# Designing a minibinder for an ArnR1-like protein

The target is an archaeal ArnR1-like winged helix-turn-helix domain-containing protein.

Target sequence: MLYKKKHDKVPYRSYNDLKRLVLYALMKLVKKAKGSCVTFTSKKIAITAGLPVQPILLTVIRDILDGLCDNKLILRYSKSSHGIKYMIVSTSPLWKYLKSLSDFQEVEVYKIEKIGEVAISTK

Starting binder sequence: NEEEEEEEEEEEEERMRRIRRRIIKRLFDKWAELEELKQEIKEEIEESSDEEEREELEEILEEIEKELEVLEELLNELEEWARFLEEEQ

Predicted starting complex, target first:
């Protein structure tokens, strides 16, 4: 008898859902950090978030990370055979926000957007 | 003056990035919707005992896969263009 698979609800039903997962992965990396900075690629983010390592997801994850760079919340650190390497430093307002969350608190996308607006305004 | 020109260039670049990001959001939302529909159609094909229904569903699936391919190409082009601009800086 053929087992009938239920259509699994993917955790990334929209760009905003994917962005939330990316930010959650970043929170995990920041909370584990022993120093004042953490480096990562889109692949590391996908793995940390429990996402499949699919080319289109990595592409959109890079766009999300690039948006954080545009808001000066993270930096582009280097380019390698594994893609662009990003970095977040402990002086970043994003680092401070993510570090402040409890283990059970959800990352609130609107707060990230607000933090980015302030960072751009002050230059 | 020089300072006003730099501010205008930064505002225009920021506007273009916001427009690009908005387009990427819409394309990905559509991509995710079509991926879900694709999986539903595949399940209907496997469950169907009617060959005419199955062929019709397979034609619909082919159209969805063509749309997914276009969306993926657009998303990759938009992201690659952003990377190209960053490398020039």
């Amino acid at each position: 008898m053929l087992y009938k698979k239920k259509h699994d609800k993917v955790p990334y039903r929209s760009y905003n859902d994917l962005k939330r997962l990316v930010l959650y992965a970043l929170m995990k990396l920041v909370k584990k950090a022993k120093g004042s900075c953490v480096t990562f690629t889109s692949k590391k983010i996908a793995i940390t978030a429990g996402l499949p390592v699919q080319p289109i997801l990595l592409t959109v994850i890079r766009d999300i990370l690039d948006g954080l760079c545009d808001n000066k919340l993270i930096l582009r650190y280097s380019k390698s055979s594994h893609g662009i390497k990003y970095m977040i430093v402990s002086t970043s307002p994003l680092w401070k926000y993510l570090k402040s969350l409890s283990d059970f608190q959800e990352v609130e996308v609107y707060k990230i957007e607000k933090i980015g607006e302030v960072a751009i305004s002050t230059k | 003056n020089e300072e006003e020109e730099e501010e205008e260039e930064e505002e225009e670049e920021e506007r273009m990035r916001r427009i690009r990001r908005r387009i990427i959001k819409r394309l990905f939302d559509k991509w995710a919707e079509l991926e879900e529909l694709k999986q539903e159609i595949k399940e209907e094909i496997e469950e169907s005992s009617d060959e005419e229904e199955r062929e019709e569903l397979e034609e619909i699936l082919e159209e969805i896969e063509k749309e997914l391919e276009v969306l993926e190409e657009l998303l990759n082009e938009l992201e690659e263009w952003a990377r190209f601009l960053e490398e020039e800086q």

Every structure and binding outcome here is a prediction from a modelled interface, not a measurement.

## Design 1

Does R17V+R21Q cost us anything in binding to the target? Yes, predicted binding falls sharply. In the binder's first helix, Arg17 forms a salt bridge with target Asp70, and Arg21 with Asp63 and Asp70. With both charges gone, the binder finds no reliable pose, which suggests that this acidic patch helps anchor it. The starting design remains the incumbent.

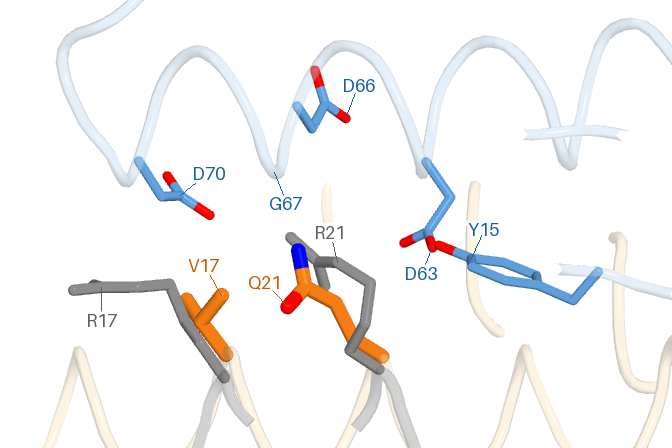
R17V+R21Q near target Asp63 and Asp70, with old side chains in gray, new ones in orange and target residues in blue. Throughout, dashed lines are the polar contacts of just the one model drawn; the discussion ignores those that don't recur across predictions.

## Design 2

Is binding gained or reduced with R21I+I24Y? Greatly reduced, the model predicts, and no convincing placement emerges. Isoleucine cannot replace binder Arg21's salt bridges, and tyrosine may be too bulky where Ile24 rests against target Tyr15 and Asp63. Either swap could be responsible.

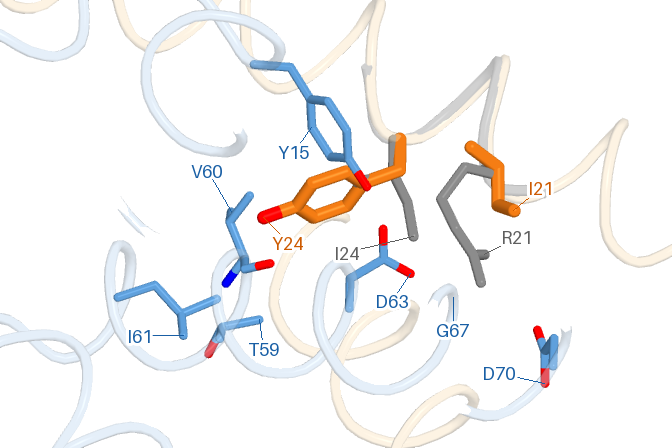
R21I+I24Y overlaid on the earlier design's pose, near target Tyr15, Asp63 and Asp70.

## Design 3

Which direction does affinity move with K25E+K42L? Upward, by prediction, making this the incumbent. Binder Glu25 lies against target Tyr15 as lysine did, and position 42 makes no lasting contact before or after. The contacts do not explain the gain.

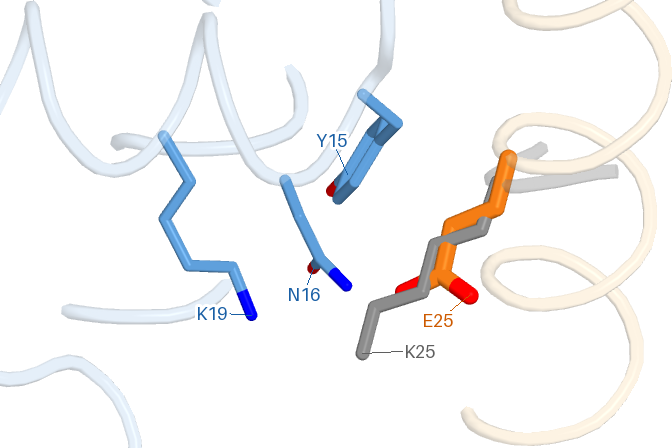
K25E beside target Tyr15, Asn16 and Lys19.

## Design 4

Would the A32E variant outcompete the incumbent? No, it is expected to lose badly. Binder Ala32 sits against target Arg13, yet glutamate yields no dependable pose despite that positive neighbour. This site may be too enclosed for a charged side chain.

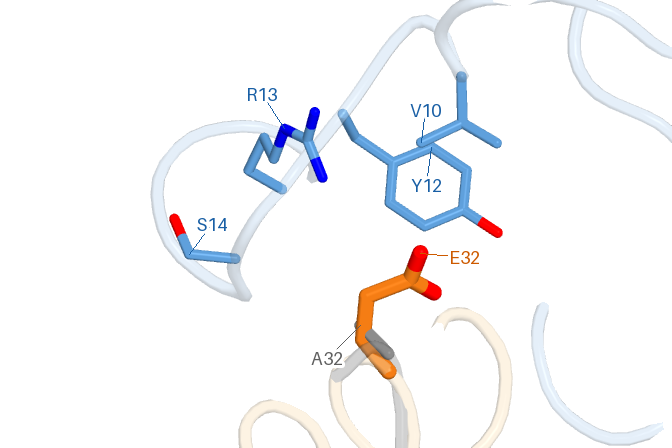
A32E among target Val10, Tyr12, Arg13 and Ser14.

## Design 5

Does E25R+E43L cost any binding? Yes, predicted binding drops. Binder position 25 still meets target Tyr15, while position 43 trades a glancing contact with target Lys6 for one with Lys4. Such small changes explain little, though a more positive binder may suit the target's lysine-rich N-terminal region less well.

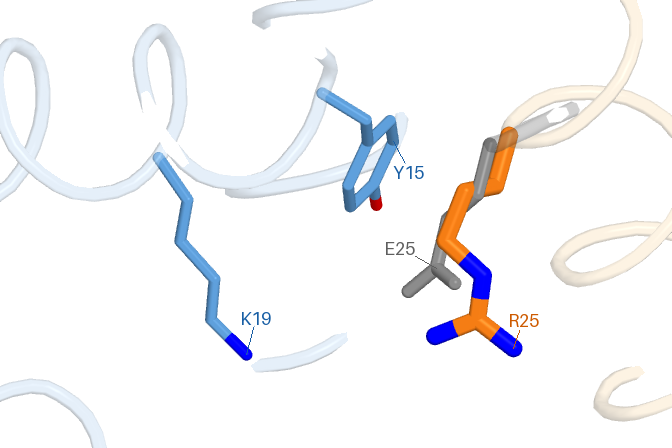
E25R beside target Tyr15 and Lys19.

## Design 6

Is binding gained or reduced with F28V? Severely reduced in the model. Binder Phe28 nestles among target Ser14, Tyr15, Leu18, Leu57 and Val60. Valine gives no trustworthy pose, probably because it is too short to fill this largely hydrophobic pocket.

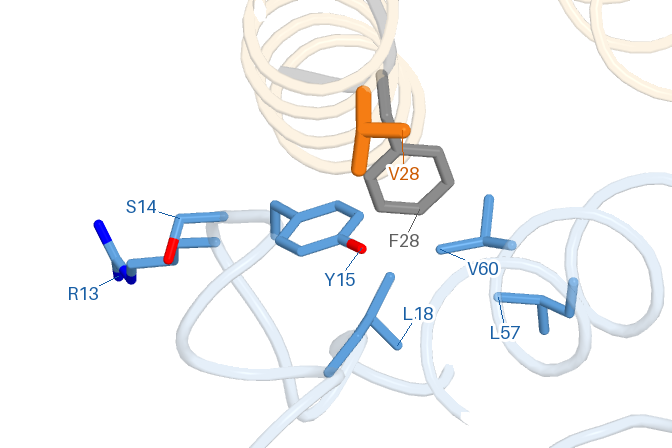
F28V with target Tyr15, Leu18, Leu57 and Val60.

## Design 7

Which way does affinity move with R21H? Upward, as computed, and His21 joins the incumbent. Binder Arg21's salt bridges to target Asp63 and Asp70 become hydrogen bonds, and the ring packs against Asp63 and Asp66. A compact hydrogen-bond donor seems to fit this patch better, even though binder Glu87 loses its salt bridge to target Lys79.

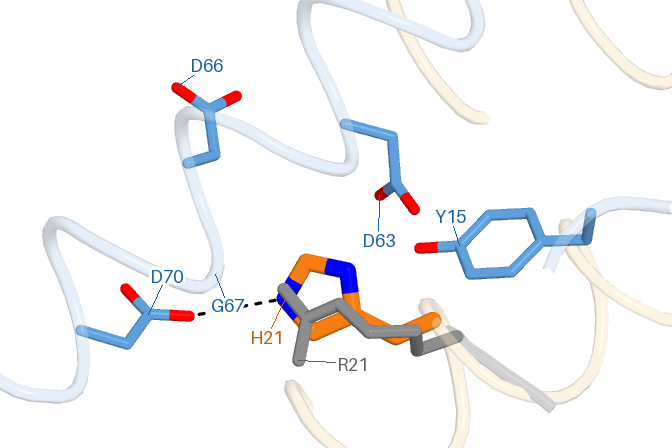
R21H facing target Asp63, Asp66 and Asp70.

## Design 8

Would N76A+R83E outcompete the incumbent? No, it is predicted to fall far behind. On the binder's second helix, Asn76 hydrogen-bonds to target Thr59, while Arg83 pairs with target Asp66 and leans on Ile84. The swaps erase these contacts, leaving Glu83 grazing target Lys79. The binder also shifts, and its His21 loses target Asp70. Both swaps may contribute.

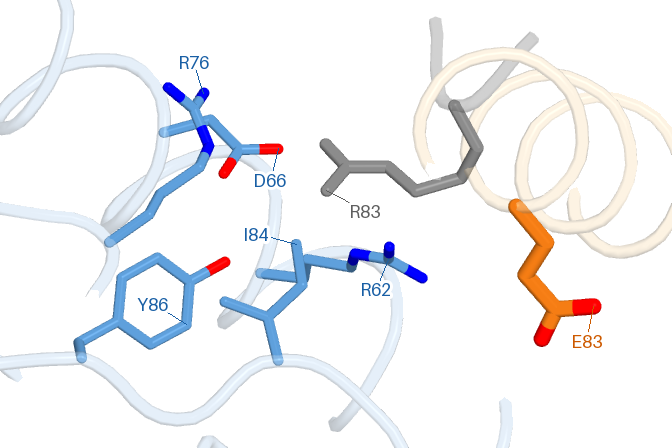
R83E near target Asp66, Arg76 and Ile84.

## Design 9

Does H21D+E35I cost us binding? Yes, a great deal by prediction, and the pose becomes uncertain. Aspartate puts a negative charge where binder His21 bonded to target Asp63 and Asp70, so repulsion is a likely cause. Binder Glu35 only brushed target His7, but its swap cannot be ruled out.

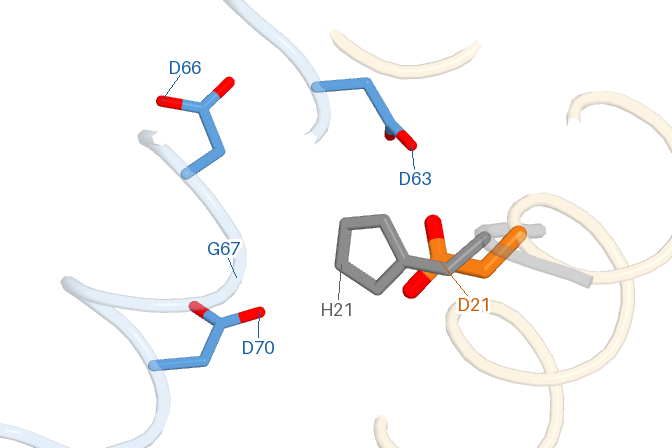
H21D facing target Asp63, Asp66 and Asp70.

## Design 10

Is binding gained or reduced with E46Q+L75E? Reduced, in the prediction. Binder position 46 gives up its salt bridge to target Lys6. Where Leu75 touched target Ile56, Glu75 also reaches Pro55 and hydrogen-bonds to Thr59, but the pose moves and binder His21 parts from target Asp66 and Asp70. The added contacts may not repay a lost salt bridge and a charge placed against a nonpolar surface.

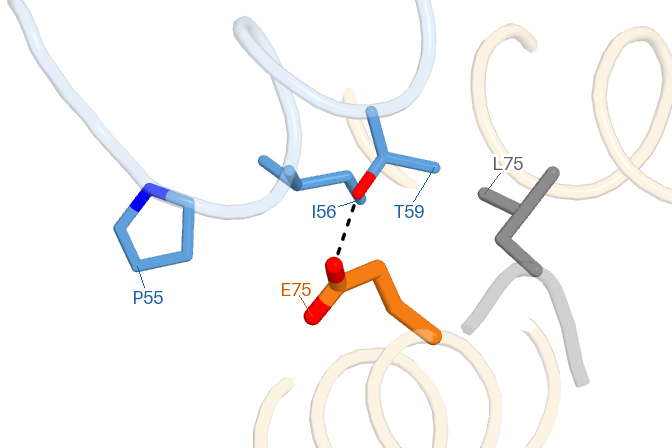
L75E beside target Pro55, Ile56 and Thr59.

## Design 11

Where does affinity go with E79Y+R83N? Downward, as modelled. At binder position 79, tyrosine trades the salt bridge with target Arg62 for broader packing and a hydrogen bond to Asp66. Asn83 keeps none of Arg83's hold on target Asp66 and Ile84. The lost charge pairs plausibly outweigh what the ring adds.

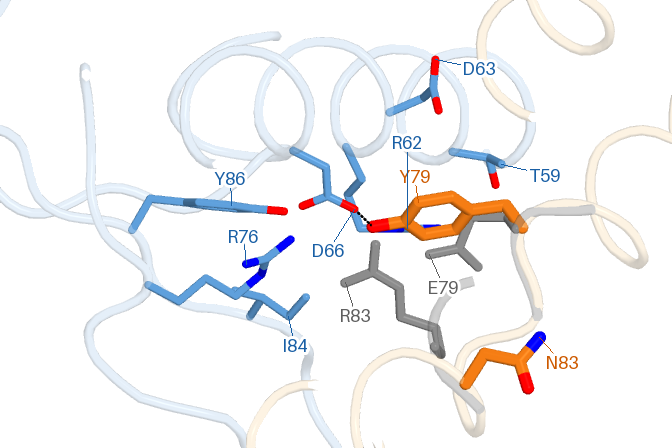
E79Y+R83N with target Thr59, Arg62, Asp66 and Ile84.

## Design 12

Would A32I+E36N outcompete the incumbent? Yes, the model suggests it would, and both swaps carry forward. Binder Ala32 and Glu36 only skimmed target Arg13 in the incumbent. Ile32 now lies against target Val10, Tyr12, Arg13 and Ser14, while Asn36 meets Lys9 and hydrogen-bonds to the Val10 backbone. Binder Glu40 and Leu42 also engage target Lys9 and His7, respectively. A longer grip on this loop appears to outweigh some lost packing at binder Phe28 and Trp31.

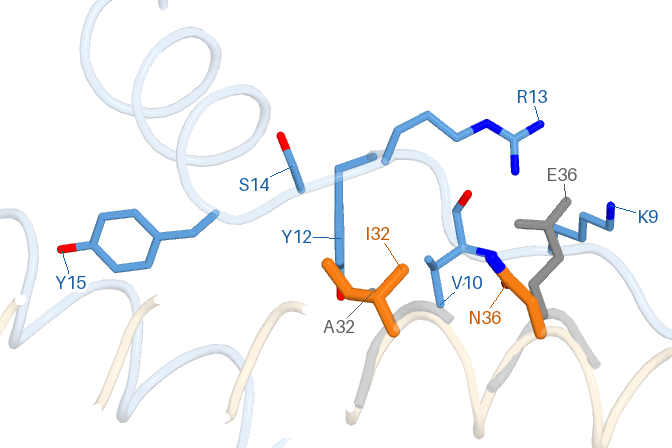
A32I+E36N along target Lys9, Val10, Tyr12 and Arg13.

## Design 13

Does R83D cost anything in binding? Yes, the predicted loss is large. Binder Arg83's contacts with target Asp66 and Ile84 vanish, and Asp83 scarcely reaches Arg62. Hydrogen bonds from binder His21 to target Asp70 and from binder Asn76 to target Thr59 also go. This lone swap implicates arginine's charge, its reach or both.

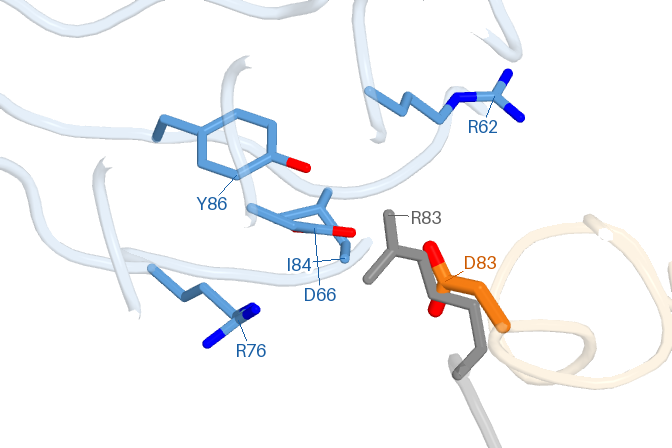
R83D near target Arg62, Asp66 and Ile84.

## Design 14

Is binding gained or reduced with E43L+N76W? Reduced, by computation. Binder Leu43 rests on target His7 as glutamate did, but Trp76 forfeits the hydrogen bond to target Thr59 and makes only faint contact there and at Arg62. A small polar residue probably suits position 76 better, though Leu43 may share the blame.

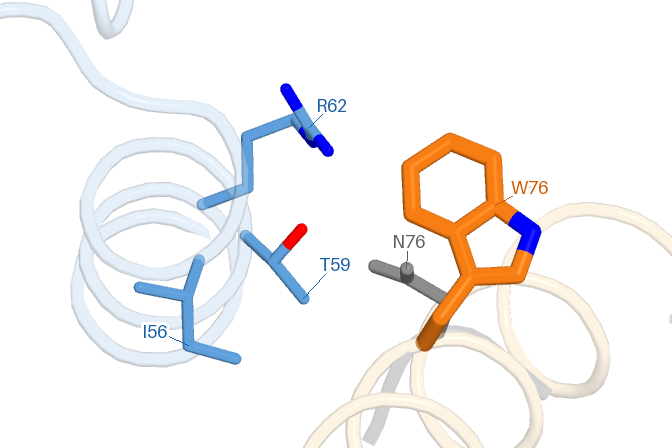
N76W near target Ile56, Thr59 and Arg62.

## Design 15

Which direction does affinity move with N36S+L42Q? Downward, the model indicates. Binder Ser36 loses asparagine's contacts with target Lys9 and the Val10 backbone, perhaps for lack of reach, and Gln42 loses leucine's packing against target His7. The salt bridge from binder Glu40 to target Lys9 goes too, consistent with a looser hold on the loop.

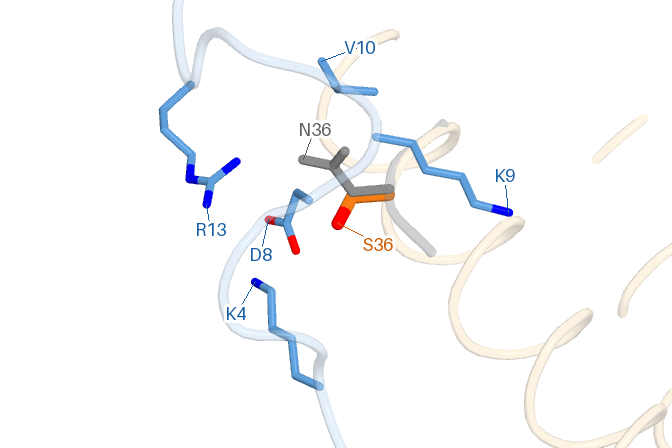
N36S beside target Lys9, Val10 and Arg13.

## Design 16

Would the H21R variant outcompete the incumbent? No, it is expected to lose. Binder Arg21 restores salt bridges to target Asp63 and Asp70, but the ring's packing disappears and binder Arg83 no longer pairs with target Asp66. As in design 7, fit seems to matter more here than a full positive charge.

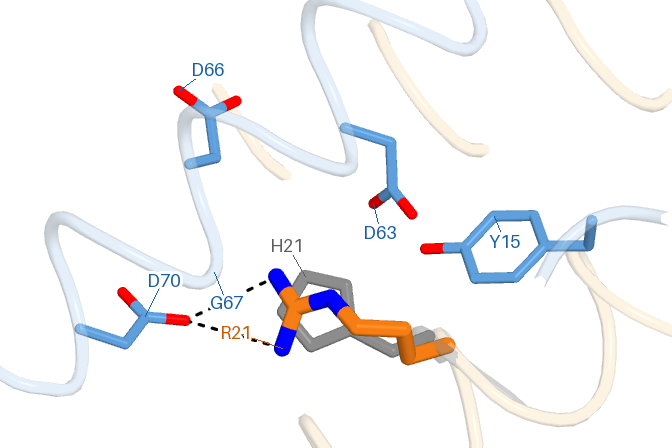
H21R facing target Asp63, Asp66 and Asp70.

## Design 17

Does D29N+E43N cost us any binding? No, predicted binding improves, and this becomes the incumbent. Binder Asn29 keeps aspartate's contacts with target Ser14 and the Tyr15 backbone. Asn43 still packs against target His7 and adds a hydrogen bond to its backbone. Binder Trp31 regains target Tyr12, while Glu40 releases target Lys9. The new bond may help, but neither swap is tested alone.

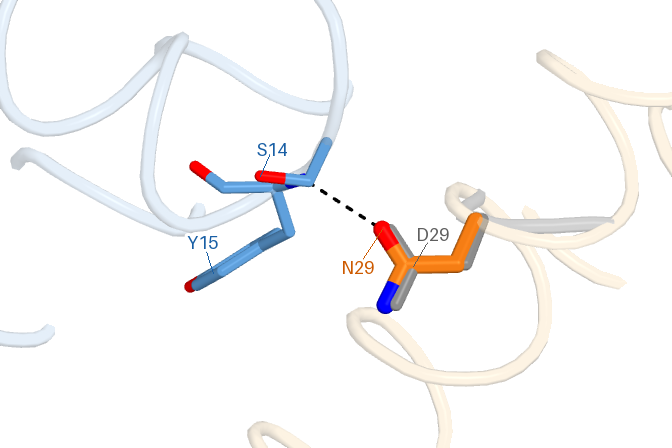
D29N beside target Ser14 and Tyr15.

## Design 18

Is binding gained or reduced with E25K+N29D? Strongly reduced, by prediction. Both binder positions keep their contacts around target Ser14 and Tyr15, so nothing local explains the drop. Farther off, binder His21 loses target Asp66 and Asp70, and Asn76 loses target Thr59, hinting that these charges influence how the helices seat.

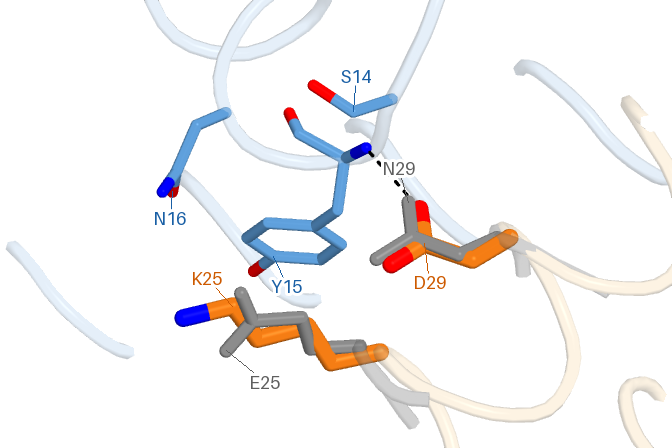
E25K+N29D near target Ser14, Tyr15 and Asn16.

## Design 19

Which way does affinity move with R83E? Steeply downward in the model. Binder Glu83 finds a salt bridge with target Arg62 but abandons Asp66 and Ile84, and binder His21 again loses target Asp66 and Asp70. Both acids fare poorly as single swaps here, which suggests that a new charge pair cannot replace arginine's hold on Asp66.

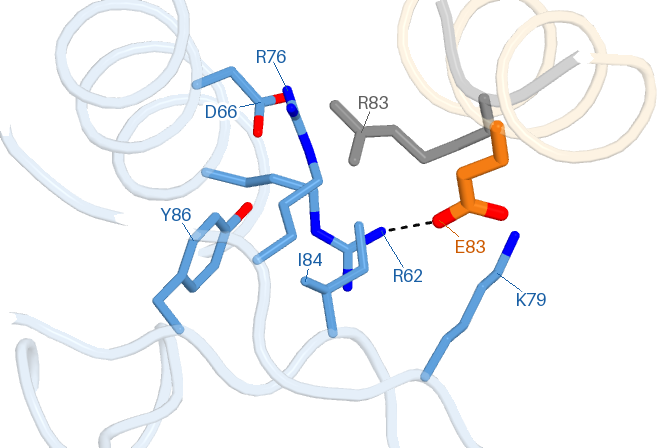
R83E among target Arg62, Asp66, Arg76 and Ile84.

## What the target wants

Design 17 is the best overall and is predicted to bind far better than the start. It carries R21H+K25E+D29N+A32I+E36N+K42L+E43N.

Final binder sequence: NEEEEEEEEEEEEERMRRIRHRIIERLFNKWIELENLKQEILNEIEESSDEEEREELEEILEEIEKELEVLEELLNELEEWARFLEEEQ

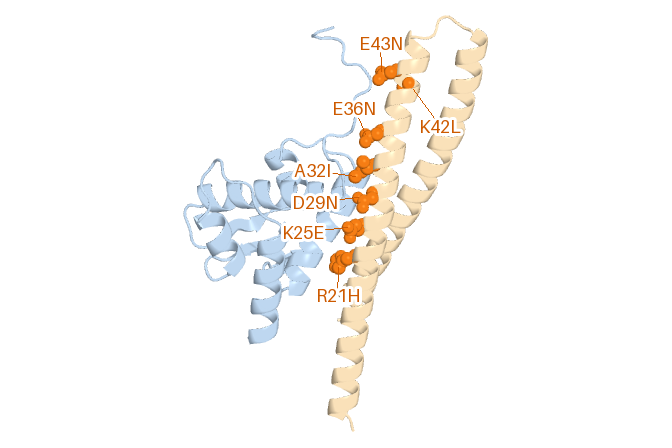
The final complex, with the target in pale blue, the binder in pale orange and side chains that differ from the start as orange spheres.

The clearest predicted preferences come from single swaps. They favor a large hydrophobic side chain, binder Phe28, against target Tyr15, Leu18 and Val60. At the target's acidic patch of Asp63, Asp66 and Asp70, they favor the binder's compact, hydrogen-bonding His21 and long, positive Arg83.

Paired swaps give less certain guidance. Along the target's loop from His7 to Ser14, the predictions favor nonpolar packing from binder Ile32 and Leu42, with neutral amides at 36 and 43 to bond with the target backbone. They also lean toward binder Glu25 and Asn29 beside target Tyr15, and toward keeping binder Arg17, Leu75, Asn76 and Glu79 opposite target Asp70, Ile56, Thr59 and Arg62, respectively.

The predictions disfavor shrinking binder Phe28 and placing acids at 32 or 83, and probably also acids at 21 or 75 and positive charge at 25. They also warn against new contacts that come at the expense of the binder's hold on the acidic patch.